Shaping a nanobody against an NADPH-dependent FMN reductase

The target, an NADPH-dependent FMN reductase, has this sequence: MSKVVLLAGSPSIQSKSSALLQRVARLLKTQGVALELFTLEDFPAEDLINARWDSPAVNEFVQIVAQSDGLVVSTPVYKAAYSGALKTVLDLLPERALENKAVLALASAGSAGHLLAVDYALQPVLTALKARHIVGAVFATDKDFTRNEDLSYQIADPILARLDAAVSQLVAHLPNPEHARIPAGELAKSVQAARISI

The starting binder is a nanobody of 118 residues: QVQLQESGGGLVQAGGSLRLSCAASAAFTRPFAMGWYRQAPGKERAAAAAADFFGGRAAADSVKGRFTISRDNAKNTVYLQMNSLKPEDTAVYYCAADLSSSPRWDYWGQGTQVTVSS

Predicted structure:
Amino acid sequence: MSKVVLLAGSPSIQSKSSALLQRVARLLKTQGVALELFTLEDFPAEDLINARWDSPAVNEFVQIVAQSDGLVVSTPVYKAAYSGALKTVLDLLPERALENKAVLALASAGSAGHLLAVDYALQPVLTALKARHIVGAVFATDKDFTRNEDLSYQIADPILARLDAAVSQLVAHLPNPEHARIPAGELAKSVQAARISI
Amino acid sequence: QVQLQESGGGLVQAGGSLRLSCAASAAFTRPFAMGWYRQAPGKERAAAAAADFFGGRAAADSVKGRFTISRDNAKNTVYLQMNSLKPEDTAVYYCAADLSSSPRWDYWGQGTQVTVSS
């Protein structure tokens, strides 16, 4: 069974970029992919800031990434780049941490003027970590989100379609994808079931 | 592997409030979703509310506005604040967790009785 690490690079789990990651997580789960879920809160802030490679939280993350087949990272766009907090986590990964792994990046920004943030800033970092297959990036802006009364976000249909396509590409680069797949009709049901309010 | 421990049930008068909690005990597994189902006498088990790891929340129409779900990811714990309780809310409330690659709820608690007297 394929395993994918999901890392929310936002300071808040109730963020637009984390909502993109939530959609990806639901799709991967319905494809029979085992998930390992991480946020920035999983790491003591002083360990990240001081680059403590011997941190127990960092060591656990490194081992789980080493055992995984893929990585999905989500981030807000801050100052034309990915979040600085995400960088502190990525900096503590070993030199070849993403070798032989499929990688998908998800980003949200205030406006379309920052569409290249992942290409300019994040993808070179992933390449330096030896990511084999960077599937591309799914980029959304504030206009692509509607805030629900429970403070969650509804994602616009064109972005959902891009997320679905990106997940399909990611799964195609995972080991044994066909025997782990859920038929298309069951995928639609699984997405609805993950939203209890359906 | 994962054990779900529910607490907070009991007897309450109509219009009253209760707060249920459920903790998942697994050190190496973080629930993708946690939630509450309920089973009233003579009825099938039905979803009441759920929260996922990413802050998504949902509630059944019958409890919207009265029940509020919240989740503490650090403690792997979910809470159900039940306000303005009605006699029809009388049920066994089950905690559930969705931890695996399966699209189904993988783990269930033993249930806690909530009884709302008129």

The site centers on a target helix carrying Gln22, Arg26 and Lys29, and a neighboring strand carrying Leu35, Leu37 and Thr39. At the start, binder Phe32, Phe53 and Phe54 rest against this surface, while binder Arg30, Asp52 and Asp98 pair with target Asp42, Arg26 and Lys29, respectively. Numbering runs sequentially along each chain and follows no antibody scheme.

Every structure and binding effect here is computed, not measured. Each variant is compared with the working design, the best one so far.

If binder Phe54 to Gly is applied in CDR2, binding is predicted to go down. The ring lies against target Ile13, Leu21, Gln22, Ala25 and Leu37. Glycine has no side chain to cover this largely nonpolar patch, which may be why the variant finds no reliable pose.

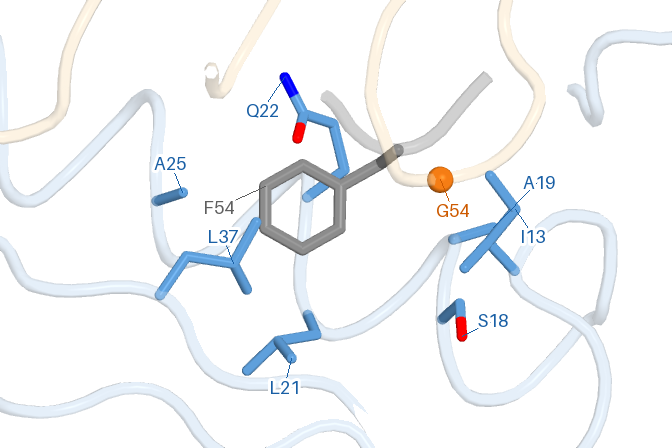
Phe54 to Gly near target Ile13, Leu21, Gln22 and Leu37, with the old side chain gray, the new residue orange and the target blue. Dashes in these pictures mark polar contacts in a single prediction; only those that persist from model to model count as bonds in the text.

With Gly56 to Glu in CDR2, the binder is predicted to outperform the working design. Glycine only grazes target Gln22, whereas glutamate hydrogen-bonds to it and forms salt bridges with target Arg26 and Arg195. An acid between two arginines plausibly explains the gain, though the pose also shifts, bringing binder Arg30 against target Leu37 and Phe38. Glu56 is carried forward.

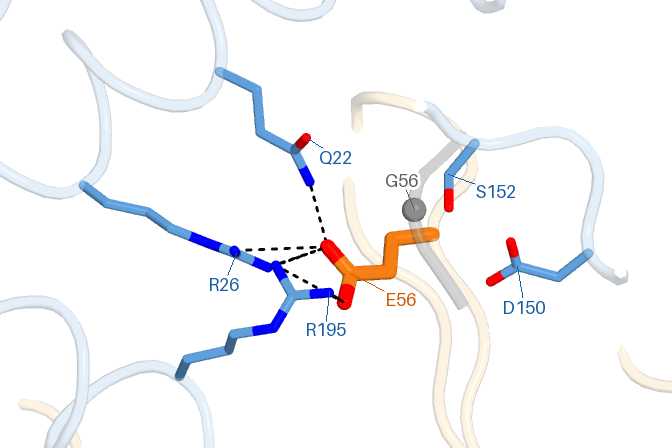
Gly56 to Glu, with target Gln22, Arg26 and Arg195.

According to the prediction, Trp105 to Leu in CDR3 makes the binder about as good at holding the target as before. Neither side chain keeps a steady contact. The pose moves, bringing binder Ser100 to target Leu35 and Leu37, but to no net benefit, and Trp105 stays.

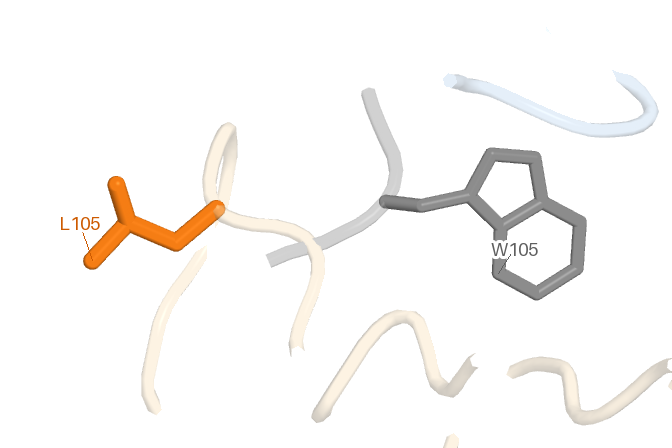
Trp105 to Leu, with the old binder laid onto the new pose and no target residue close enough to draw.

In the structural model, Phe53 to Val in CDR2 sharply decreases binding. The phenylalanine spans target Ile13, Leu37 and Thr39; with valine, the binder cannot be placed with confidence. Valine is also hydrophobic, but is probably too short to bridge these residues.

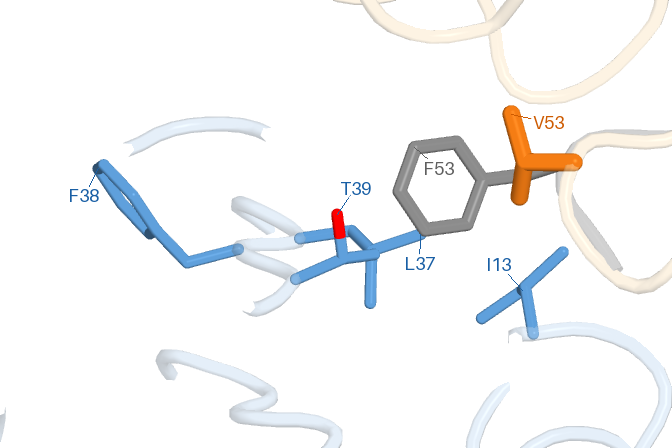
Phe53 to Val, with target Ile13, Leu37 and Thr39.

If Phe28 to Gln is applied in CDR1, predicted binding stays about flat. The ring leans on target Glu60, while glutamine merely brushes target Glu36. The lost contact apparently contributes little, and the swap is not kept.

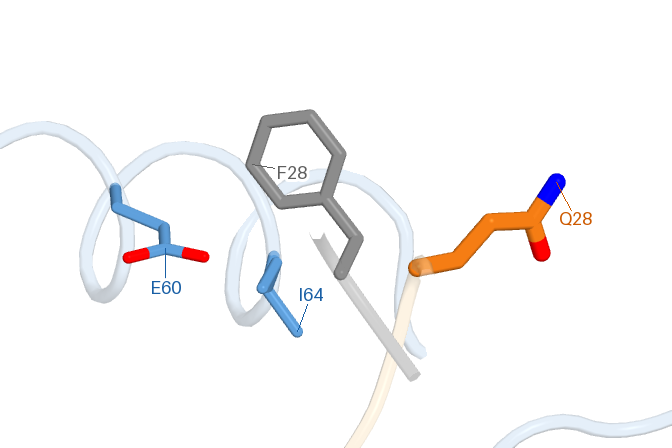
Phe28 to Gln, with target Glu60 and Ile64.

With Phe32 to Leu in CDR1, the binder is expected to roughly match the working design. Phenylalanine lies along target Arg26 and Lys29, and leucine settles against Ala25, Lys29 and Leu37. One nonpolar contact seems to substitute for another, and Phe32 remains.

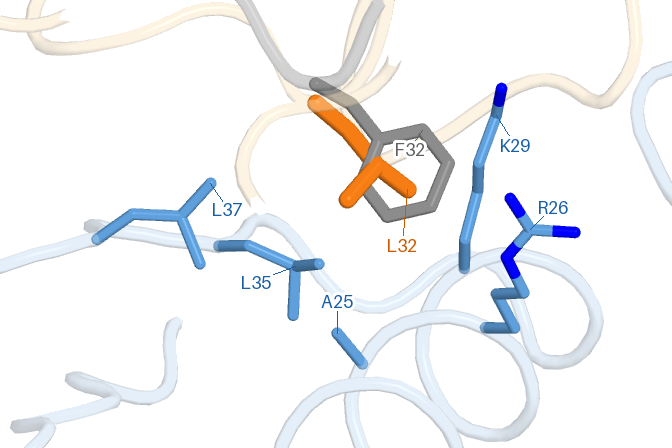
Phe32 to Leu, with target Ala25, Arg26, Lys29 and Leu37.

The prediction is that Phe54 to Arg makes the binder far worse at holding the target. The ring's contacts with target Ile13, Leu21, Gln22 and Ala25 give way to an uncertain pose. Arginine supplies bulk, but probably puts a charge where nonpolar packing is needed.

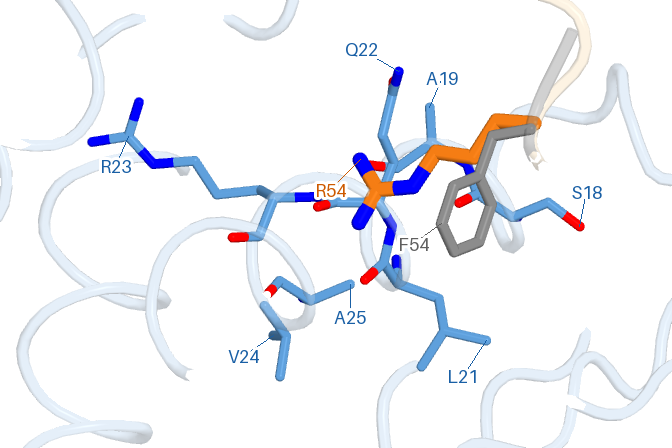
Phe54 to Arg, with the variant laid onto the earlier pose beside target Leu21, Gln22 and Ala25.

According to the structural model, Ser100 to Phe in CDR3 increases binding. Serine offers only a backbone hydrogen bond to target Lys29. Phenylalanine nestles against target Leu6, Leu35 and Leu37, and its backbone bonds to that of Leu35, while binder Leu99 takes over the bond to Lys29. Covering three leucines apparently outweighs a few contacts lost by binder Arg30 and Phe54. Phe100 joins the working design.

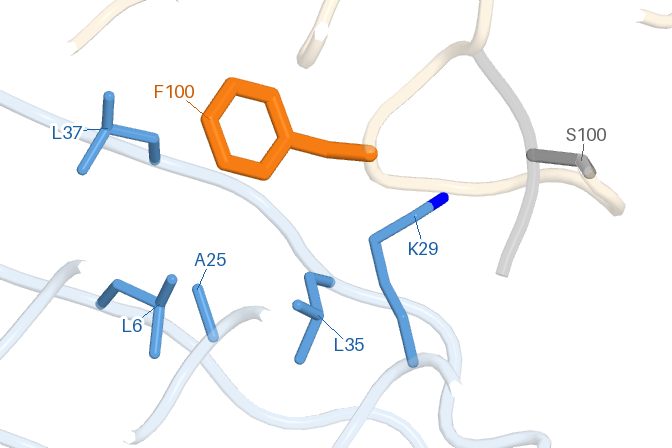
Ser100 to Phe, with target Leu6, Leu35 and Leu37 and the old binder laid onto the new pose.

If Arg57 to Thr is applied in CDR2, computed binding hardly moves. Both residues bond to target Asp150 through their backbone, and threonine replaces arginine's packing with another hydrogen bond. The shared backbone bond may be what counts. Arg57 stays.

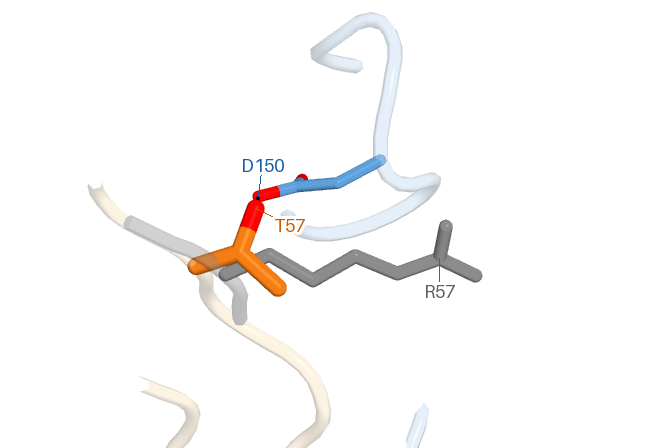
Arg57 to Thr, with target Asp150.

With Phe54 to Gly tried again, now alongside Glu56 and Phe100, the binder is predicted to fall far below the working design. The ring here covers target Ile13, Ser18, Leu21 and Gln22, and its removal again leaves no dependable pose. Gains elsewhere do not appear to make it dispensable.

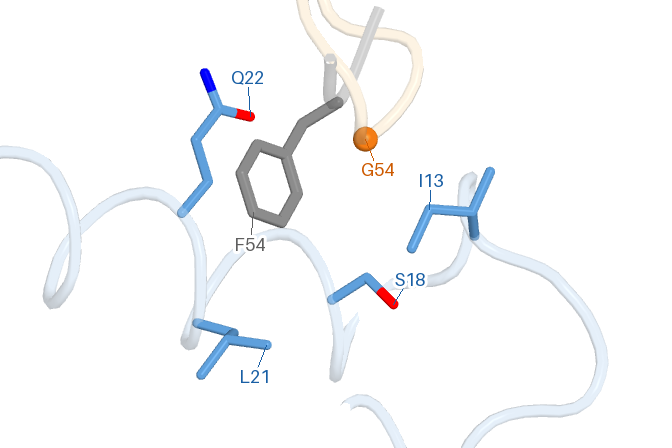
Phe54 to Gly, with target Ile13, Ser18, Leu21 and Gln22.

According to the prediction, Phe100 to Leu makes the binder much worse at holding the target. Packing against the three target leucines and the backbone bond to Leu35 both disappear, leaving glancing contact with target Lys29, Val33 and Ala34. The shorter, branched side chain seems unable to seat itself as the flat ring does.

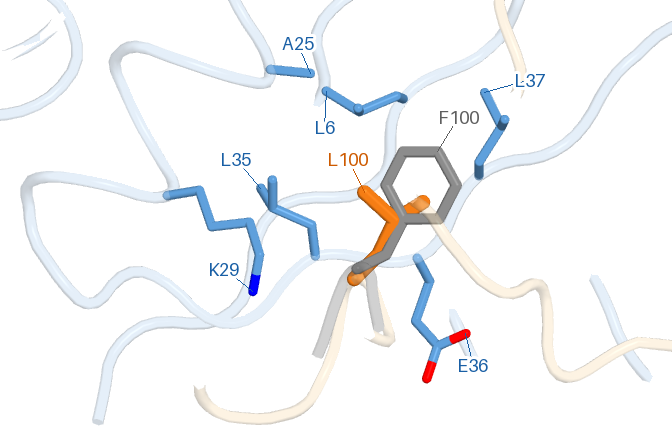
Phe100 to Leu, with target Leu6, Lys29, Leu35 and Leu37.

In the model, Asp98 to Gln in CDR3 decreases binding. Aspartate forms a salt bridge with target Lys29, whereas neutral glutamine only rests against it. The missing charge pair is the likely cost, although binder Phe54 also loses touch with target Leu21.

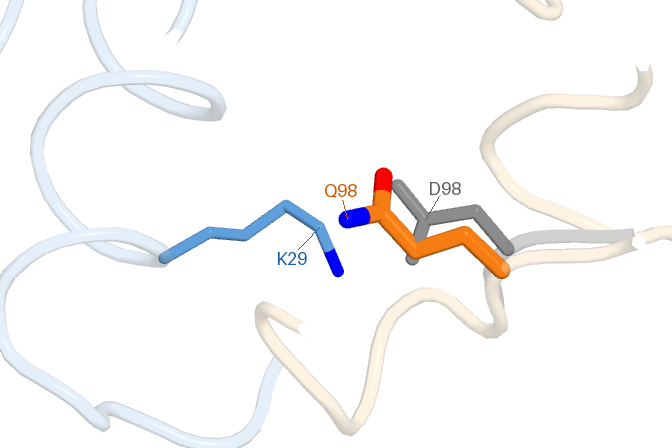
Asp98 to Gln, with target Lys29.

If Trp105 to Glu is applied, binding is predicted to go up. Tryptophan by now touches target Ile198, while glutamate has no steady partner. The pose shifts: binder Ala33 and framework Tyr37 meet target Leu187, and Tyr37 bonds to the backbone of target Glu186. Binder Ala50 and Ser102 each lose a contact. The benefit seems indirect, and the contacts do not explain why glutamate helps where leucine earlier did not. Glu105 is carried forward.

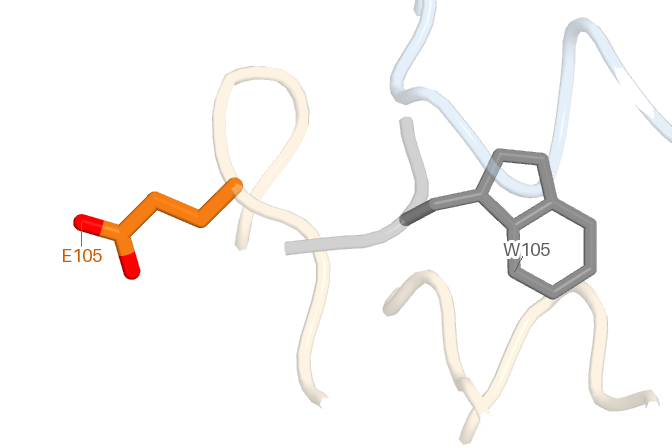
Trp105 to Glu, with the old binder laid onto the new pose and no target residue near enough to show.

With Ala59 to Tyr in CDR2, the binder is predicted to be about level with the working design. Both residues only skim target Ala194, so the added ring finds nothing substantial to cover, and binder Lys64 leaves target Ile198. Ala59 is retained.

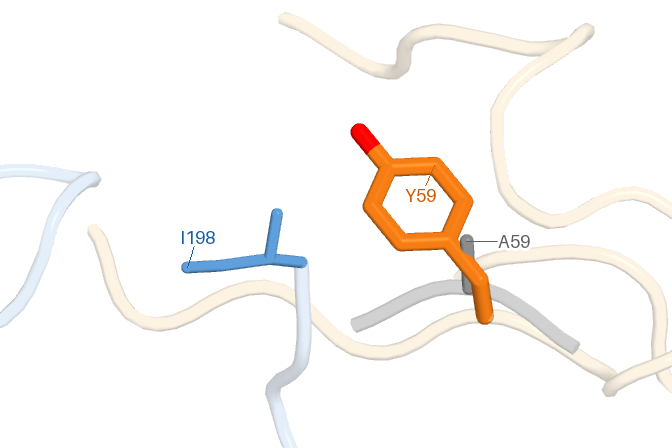
Ala59 to Tyr, with target Ile198.

The prediction has Phe100 to Met making the binder worse at holding the target. Methionine preserves the backbone bond to target Leu35 and packs against Leu35 and Leu37, but misses Leu6. Binder Ser101 also loses its backbone bond to Leu35. A flexible chain seems to imitate the ring better than leucine does, yet only in part.

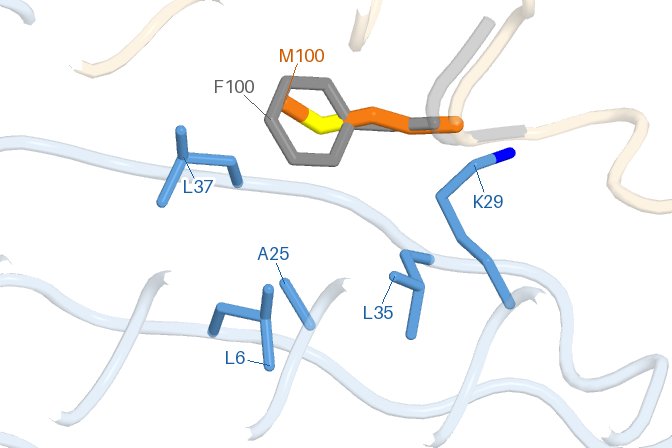
Phe100 to Met, with target Leu6, Leu35 and Leu37.

According to the structural model, Asp52 to Gln in CDR2 greatly decreases binding. Aspartate hydrogen-bonds to target Gln22 and forms a salt bridge with Arg26; glutamine scarcely engages either. Being both longer and uncharged, it probably fits poorly into this polar network.

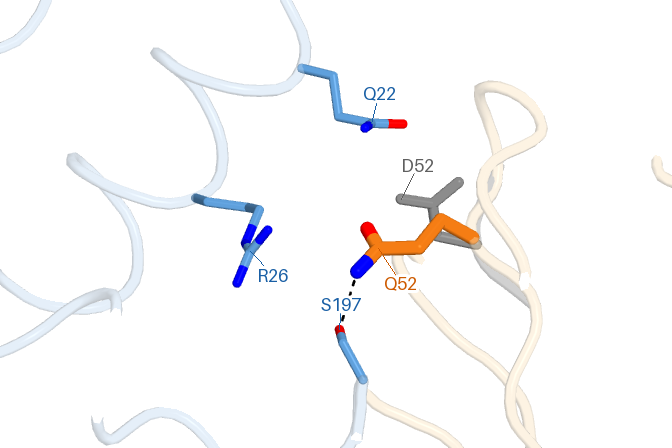
Asp52 to Gln, with target Gln22 and Arg26.

If Ser102 to Thr is applied in CDR3, expected binding stays about the same. Serine only brushes target Lys29 and threonine has no lasting contact, so little is at stake. The swap is set aside.

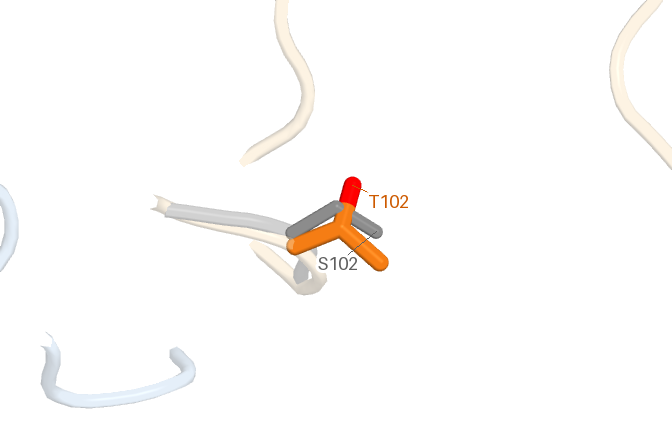
Ser102 to Thr, with no target residue within drawing distance.

With Asp106 to Asn in CDR3, the binder is predicted to roughly equal the working design. Aspartate touches target Gly185 and bonds to the backbone of Glu186, but sits near that residue's like charge. In a shifted pose, asparagine instead contacts target Ile198 and bonds to its backbone, while binder Ala33 and Tyr37 lose their contacts with target Glu186 and Leu187. Relief of repulsion may offset the losses, or those contacts may matter little. Asp106 stays.

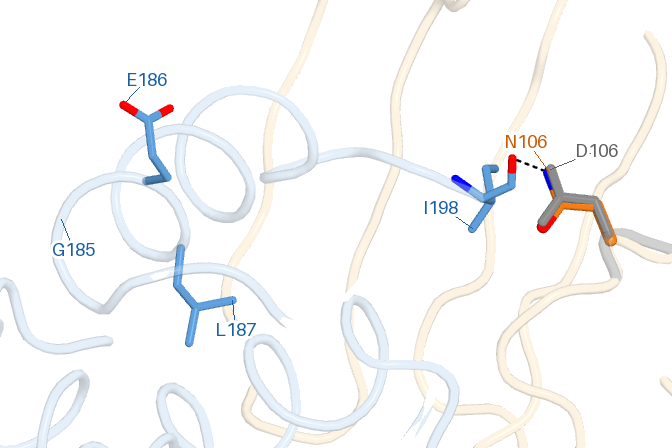
Asp106 to Asn, with target Gly185, Glu186, Leu187 and Ile198.

The best design overall combines Gly56 to Glu, Ser100 to Phe and Trp105 to Glu. It has a confidently modelled interface and is predicted to bind far better than the start.

Its sequence is: QVQLQESGGGLVQAGGSLRLSCAASAAFTRPFAMGWYRQAPGKERAAAAAADFFGERAAADSVKGRFTISRDNAKNTVYLQMNSLKPEDTAVYYCAADLFSSPREDYWGQGTQVTVSS

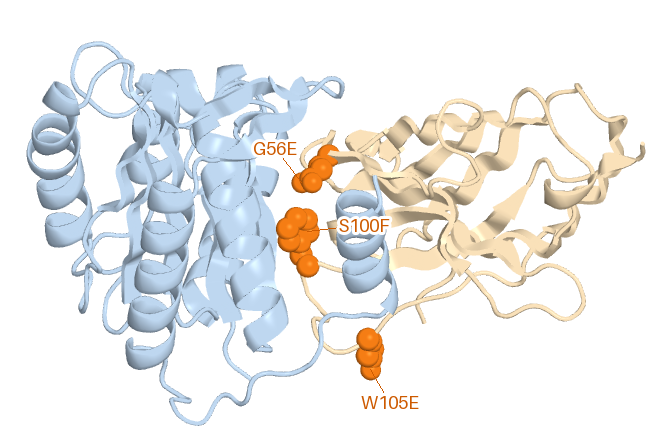
The final complex, with the target pale blue, the binder pale orange and side chains that differ from the start as orange spheres.

For this target, the predictions favor aromatic rings at three binder positions: Phe53 over target Ile13, Leu37 and Thr39, Phe54 against Ile13, Leu21 and Gln22, and Phe100 on Leu6, Leu35 and Leu37. Around them, they favor acids facing the target's positive charges: Asp52 toward Arg26, Glu56 toward Arg26 and Arg195, and Asp98 toward Lys29. Glutamate is also preferred at binder position 105, for reasons that remain unclear.

Binder positions 28, 32, 57, 59, 102 and 106 each tolerate the one swap tried, without predicted gain. What the predictions warn against is replacing the three key rings with smaller, aliphatic or charged residues, even hydrophobic ones, and exchanging the acids at 52 and 98 for neutral glutamine.